Nanobody design against a cupin domain protein

The target is the quercetin 2,3-dioxygenase C-terminal cupin domain-containing protein from Solirubrobacterales.

Target sequence: MRTGEQLVDGRTGVQVVVLADAHDTGGAYGLLEVALPGGTCRSVGGRPAPLRLELEILHGHLLVDGDPLRAGDQVALAGDALARWTVEAGRGVLLLVEIRPGGHLRAAVQMLLDGD

Starting nanobody, numbered sequentially along the chain: EVQLVESGGGLVQPGGSLRLSCAASGVTFSVTTMGWFRQAPGKGREFVATHYSAEDRSRTNYADSVKGRFTISRDNAGNSVYLQMNSLRAEDTAVYYCLFLILDEDDFVNIEAYWGQGTQVTVSS

Co-folded model of the target and the binder:
């Protein structure tokens, strides 16, 4: 995983930009900017992984298990907790995502890019 | 066409300071994130700092190696980003690149990344 790399899932339209990898943060976290297209509805997490995601909504609205999160909201999610992410039709959502610890960045990116 | 121009690099002694600038022209969509990255000889590109800004909110992030020494700032009206580099060290020697992430207004899902051509910073006694 290369700092500055942009990844796009052609099936779902999910995009990930790697802003920082573990090397940049001394292993503490990785940093991603993530775009989810409007109409996204998918399950995220549910793996026996010791990673955590710390999300901030930069733009748009994300529903996590039906709970609305809007620009400025922050939430922490465990990688082993399954949650349903929904984005309303029409407009996408932009997220800033910290992956902790940074050594799990590749696994987190694959989890975010994989579609149902 | 979006064009990014970096300036402000140069030769400086350890403990010195430099201020980098990067200005974008041809931007027709909202610029959500501006950032600085660097690449030393024989190494991969490394994260230095990013600044997200929209309306009344902003967020900055720094690589651990530069925290407390470098400060990112931006001028949204001029589509410009700056990096104030203080207490420079030999290991800060690199080509510094600016990055603009531009969000497509139509669907707010397409991120377009634009990179500058780089400016050399050399920290040497």
């Amino acid at each position: 995983m290369r700092t500055g790399e942009q990844l796009v899932d052609g099936r779902t339209g999910v995009q990930v930009v790697v802003l920082a990898d573990a090397h940049d943060t001394g292993g503490a976290y990785g940093l991603l900017e993530v775009a989810l297209p409007g109409g996204t509805c998918r399950s995220v997490g549910g793996r026996p992984a010791p990673l955590r995601l710390e999300l901030e909504i930069l733009h748009g609205h994300l529903l996590v298990d039906g709970d609305p999160l809007r620009a400025g909201d922050q939430v922490a999610l465990a990688g082993d907790a399954l949650a349903r992410w929904t984005v309303e039709a029409g407009r996408g959502v932009l997220l800033l995502v910290e992956i902790r610890p940074g050594g799990h960045l590749r696994a987190a990116v694959q989890m975010l890019l994989d579609g149902d | 066409e979006v064009q990014l121009v970096e300036s402000g690099g140069g030769l400086v002694q350890p403990g010195g300071s430099l201020r980098l600038s990067c200005a974008a022209s041809g931007v027709t969509f909202s610029v959500t994130t501006m950032g600085w990255f660097r690449q030393a000889p024989g190494k991969g590109r490394e994260f230095v700092a990013t600044h997200y800004s929209a309306e009344d909110r902003s967020r900055t992030n720094y690589a651990d190696s530069v925290k407390g020494r470098f400060t990112i700032s931006r001028d949204n009206a001029g589509n410009s980003v700056y990096l104030q580099m203080n207490s420079l060290r030999a290991e800060d020697t690199a080509v510094y690149y600016c990055l603009f992430l531009i969000l497509d207004e139509d669907d707010f899902v397409n991120i377009e990344a634009y990179w500058g051509q780089g400016t050399q910073v050399t920290v040497s006694s």

All structures and binding effects here, however plausible, are computed predictions rather than measurements.

The first candidate, I111F in CDR3, leaves the modelled interaction about as strong as in the starting design. Both side chains rest against target Val17, Ala35 and Leu94, and the backbone keeps its hydrogen bonds to target Gln6 and Gln15. The ring also packs against target Gln15 and Glu33, without evident benefit. The starting design remains the running best.

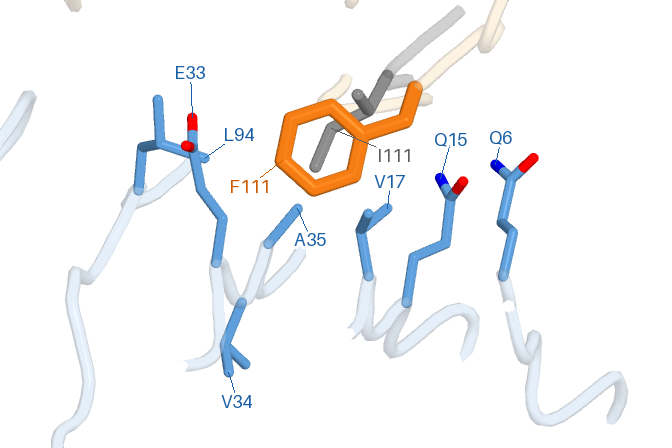
I111F near target Gln15, Val17, Ala35 and Leu94, with the old side chain gray, the new one orange and target residues blue. Throughout, dashed lines are the polar contacts of just the one model drawn; a bond that most other predictions lack is treated as absent in the text.

With T33I in CDR1, the modelled interaction gets weaker. Binder Thr33 hydrogen-bonds to target Glu33, whereas isoleucine only packs against that residue and target Leu19. Taking a polar partner from a carboxylate probably costs more than the packing returns.

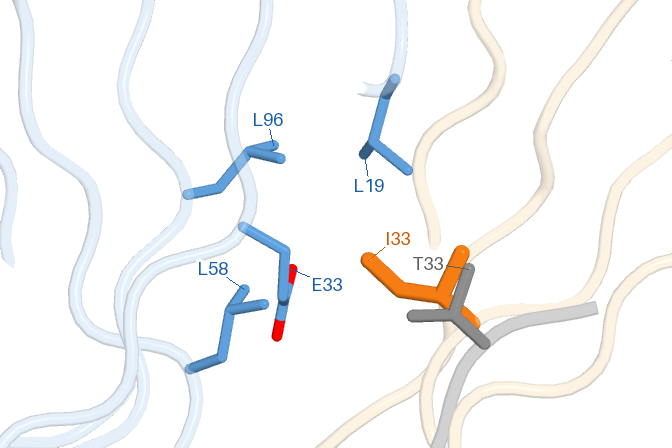
T33I beside target Leu19 and Glu33.

R57K in CDR2 makes little difference to predicted binding. Binder Arg57 forms a salt bridge with target Glu56 and a hydrogen bond to the backbone of target Leu58, while lysine merely grazes target Gly72. Either those bonds are dispensable, or new contacts elsewhere compensate.

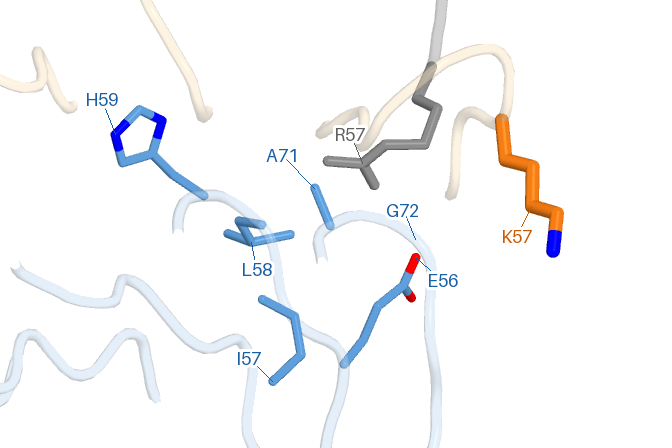
R57K near target Glu56, Leu58 and Gly72.

L101D in CDR3 makes the nanobody far less likely to bind, by the model. Leucine lies against Val17 on a target strand, and with aspartate the binder cannot be placed reliably. A likely cause is the cost of burying a charge at a hydrophobic spot near acidic target Glu33.

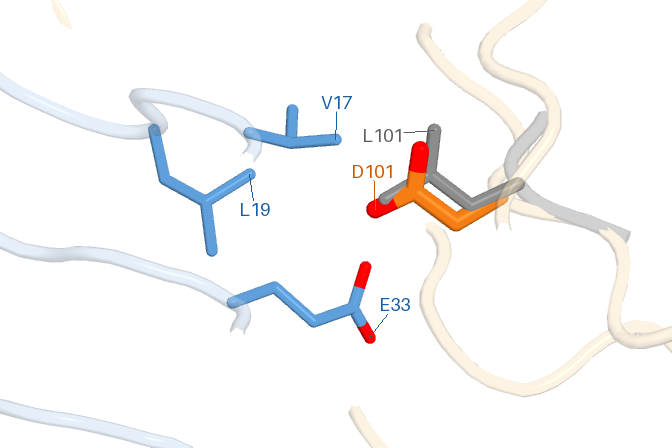
L101D with target Val17, Leu19 and Glu33.

Combining R57E and L101F greatly weakens the modelled interaction. No dependable binding arrangement emerges. Glutamate may repel target Glu56, the arginine's former partner, and phenylalanine may crowd target Val17, but their effects cannot be separated.

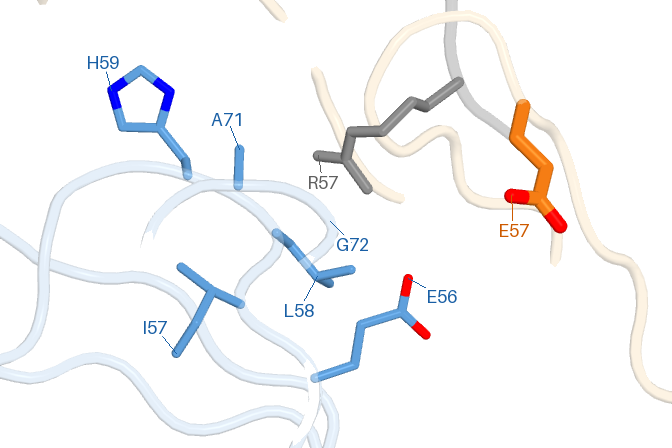
R57E near target Glu56, Leu58 and Ala71.

A candidate carrying F108I and I111S is much less likely to bind, by the model. In the running best, binder Phe108 meets target His59 and Arg91, and Ile111 covers a hydrophobic patch on the target's strands. Serine would plausibly cover that patch poorly, although the new complex is too uncertain to read and either substitution could be responsible.

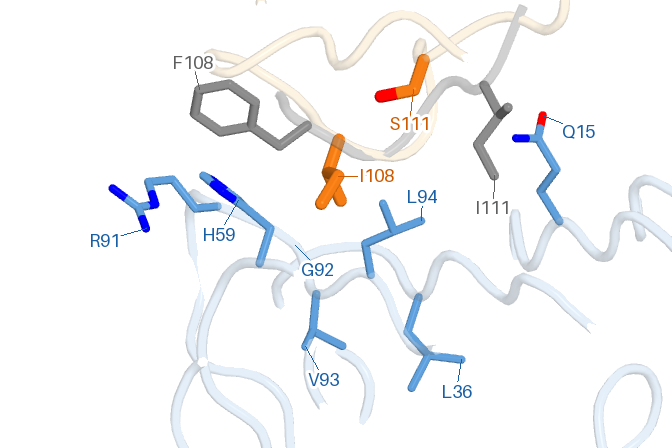
F108I and I111S among target Gln15, His59, Arg91 and Leu94.

R57L with D107R leaves the modelled interaction essentially unchanged. Leucine packs against target Glu56, Leu58 and Gly72 without a salt bridge, and binder position 107 gives up its backbone hydrogen bond to target Gly92. This again suggests that the nanobody can do without Arg57.

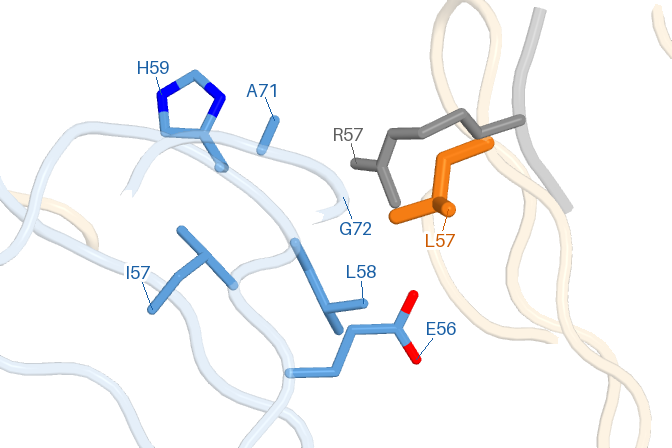
R57L beside target Glu56, Leu58 and Gly72.

The modelled interaction gets stronger with F108P, which becomes the running best. The aromatic packing against target His59 and Arg91 gives way to a faint contact with target Pro37. Elsewhere, binder Thr32 and Leu101 engage target Glu33, and binder Asp64 hydrogen-bonds to the backbone of target Gly26. Because proline restricts the backbone, it may help by shaping CDR3 so that the nanobody seats better.

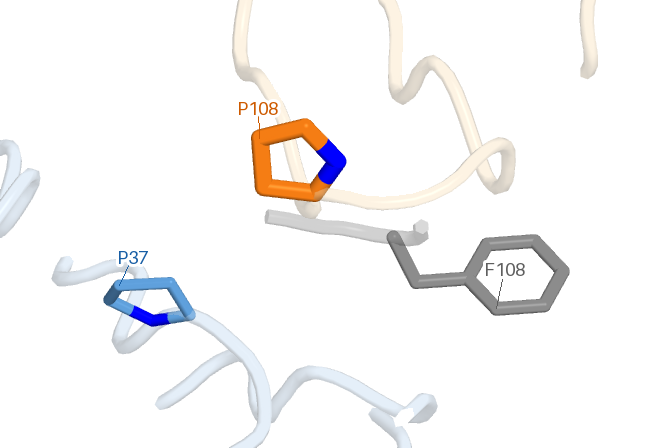
F108P near target Pro37, with the old binder laid onto the new pose.

Adding L101Q and A113P to this running best makes the modelled interaction much weaker. Glutamine hydrogen-bonds to target Glu33 but loses leucine's packing against target Val17, while binder Thr32 loses its own bond to that glutamate. The new proline packs against target Gln6. The result fits a need for hydrophobicity at binder position 101, though the proline may share the blame.

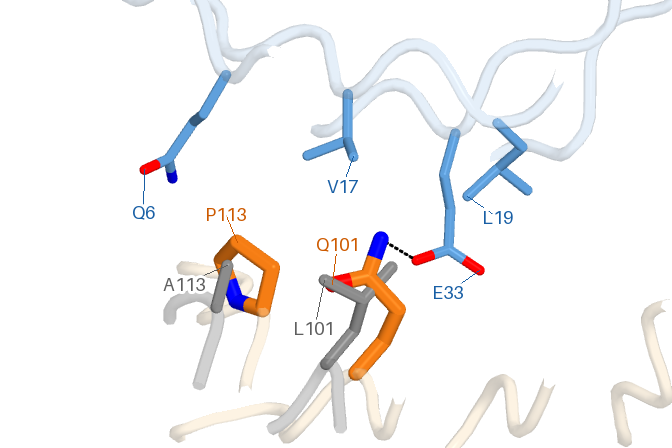
L101Q and A113P with target Gln6, Val17 and Glu33.

By the model, A54S in CDR2 makes binding less likely. Neither alanine nor serine touches the target consistently here, so the contacts do not explain the loss.

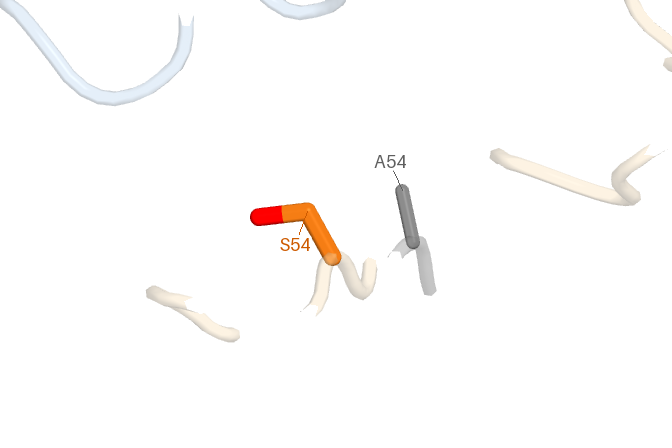
A54S, with no target residue close enough to draw.

Together, L99H and D107E sharply weaken the modelled interaction. Binder Leu99 only brushes target Leu19, histidine brushes target Val17 as well, and neither acid at binder position 107 has a lasting contact. Binder Thr32 and Asp64 lose their hydrogen bonds to the target. A polar ring may be unwelcome by this hydrophobic patch, but the pair does not isolate it.

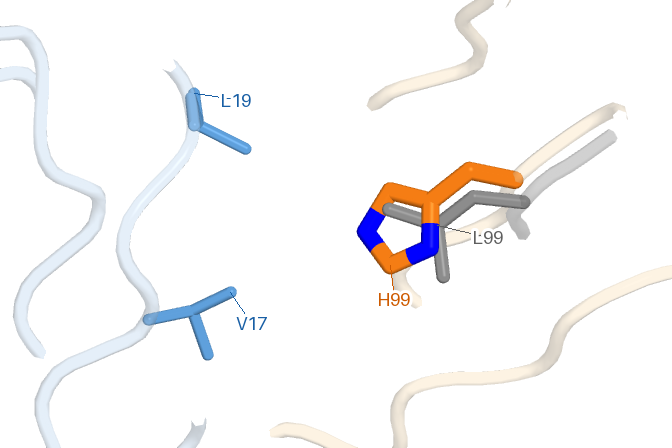
L99H beside target Val17 and Leu19.

T32V with Y52H is more likely to bind, by the model, and both are carried forward alongside F108P. Valine trades threonine's hydrogen bond to target Glu33 for packing against target Leu58, while staying on target Leu94. Histidine rests on target Leu96, whereas tyrosine packed against target Leu58 and bonded to its backbone. A better fit over these leucines may explain the pair's gain, which comes even as binder Arg57 loses its salt bridge.

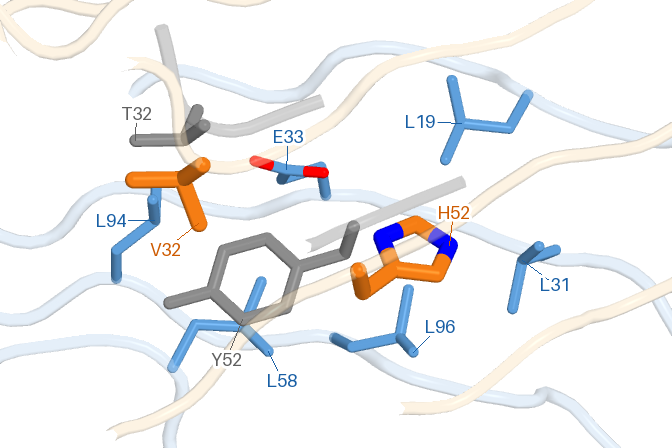
T32V and Y52H among target Glu33, Leu58, Leu94 and Leu96.

L101I and V109G strengthen the modelled interaction further and join the running best. Isoleucine keeps leucine's contacts with target Val17 and Glu33, while glycine only skims target Ala35 and Gly92, where valine packed. New hydrogen bonds link binder His52 to target Glu33, the backbone of binder Ser53 to target His59, and binder Asp107 to the backbone of target Gly92. Glycine may let CDR3 settle differently, but the credit belongs to the pair.

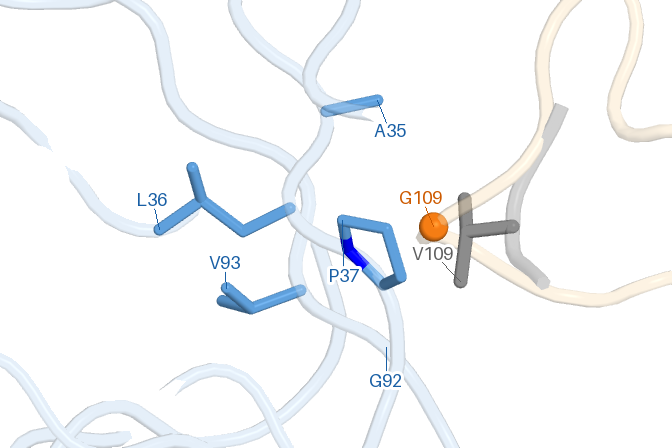
V109G near target Ala35, Pro37 and Gly92.

With H52R and P108Y, binding becomes far less likely, by the model. Arginine loses histidine's hydrogen bond to target Glu33. Binder Pro108 by now nestles against target His59, Arg91, Gly92 and Val93, and tyrosine keeps these contacts while adding hydrogen bonds to that arginine. However, binder Ser53, Asp107 and Ile111 lose hydrogen bonds, suggesting that one or both larger side chains disturb the wider fit.

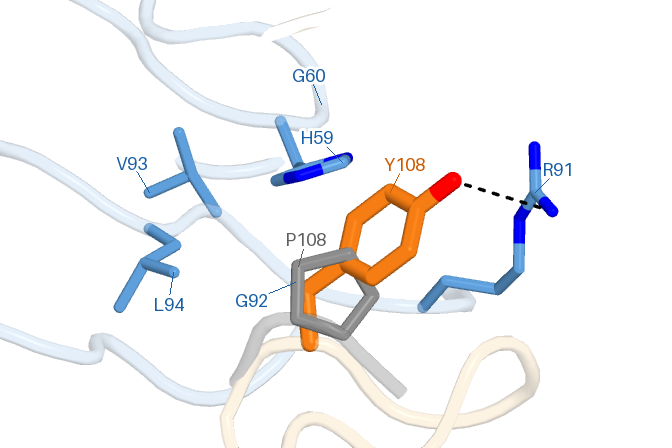
P108Y among target His59, Arg91, Gly92 and Val93.

Predicted binding holds about steady with L103A and E105D, so neither is kept. Binder Leu103 has only a glancing contact with target Leu94, which alanine loses, and neither acid at binder position 105 engages the target steadily. Both positions appear peripheral.

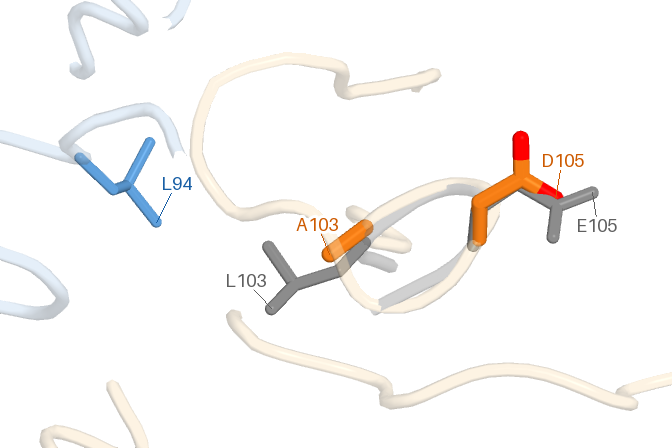
L103A and E105D with target Leu94.

The best design overall carries T32V, Y52H, L101I, F108P and V109G. Its interface is confidently predicted, and its modelled interaction is far stronger than that of the starting nanobody.

Final sequence: EVQLVESGGGLVQPGGSLRLSCAASGVTFSVVTMGWFRQAPGKGREFVATHHSAEDRSRTNYADSVKGRFTISRDNAGNSVYLQMNSLRAEDTAVYYCLFIILDEDDPGNIEAYWGQGTQVTVSS

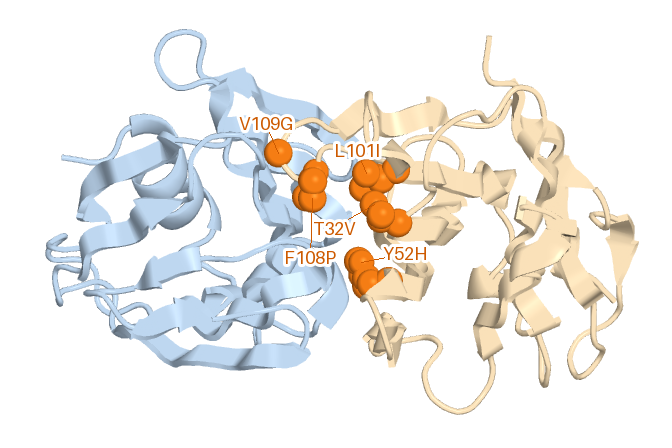
The final complex, with the target pale blue, the binder pale orange and side chains that differ from the start as orange spheres.

The predictions favor a binder that covers the target's hydrophobic strands while giving target Glu33 polar partners. That means medium-sized aliphatic side chains such as binder Ile101 against target Val17 and binder Val32 against target Leu94, with isoleucine or phenylalanine at binder position 111. Binder Thr33 and His52 supply the hydrogen bonds to the glutamate. Binder Phe37 and Phe47 cover target Leu19, and binder Arg59 pairs with target Glu56, although no substitution tests their importance.

In CDR3, the predictions favor proline at 108 and, together with Ile101, glycine at 109. Binder positions 57, 103 and 105 tolerate some change. The clearest things to avoid are aspartate at 101, isoleucine at 33 and serine at 54. Paired substitutions also caution against glutamine or phenylalanine at 101, histidine at 99, serine at 111, and arginine at 52 combined with tyrosine at 108. Extra local contacts appear to count for less than the fit of the whole interface.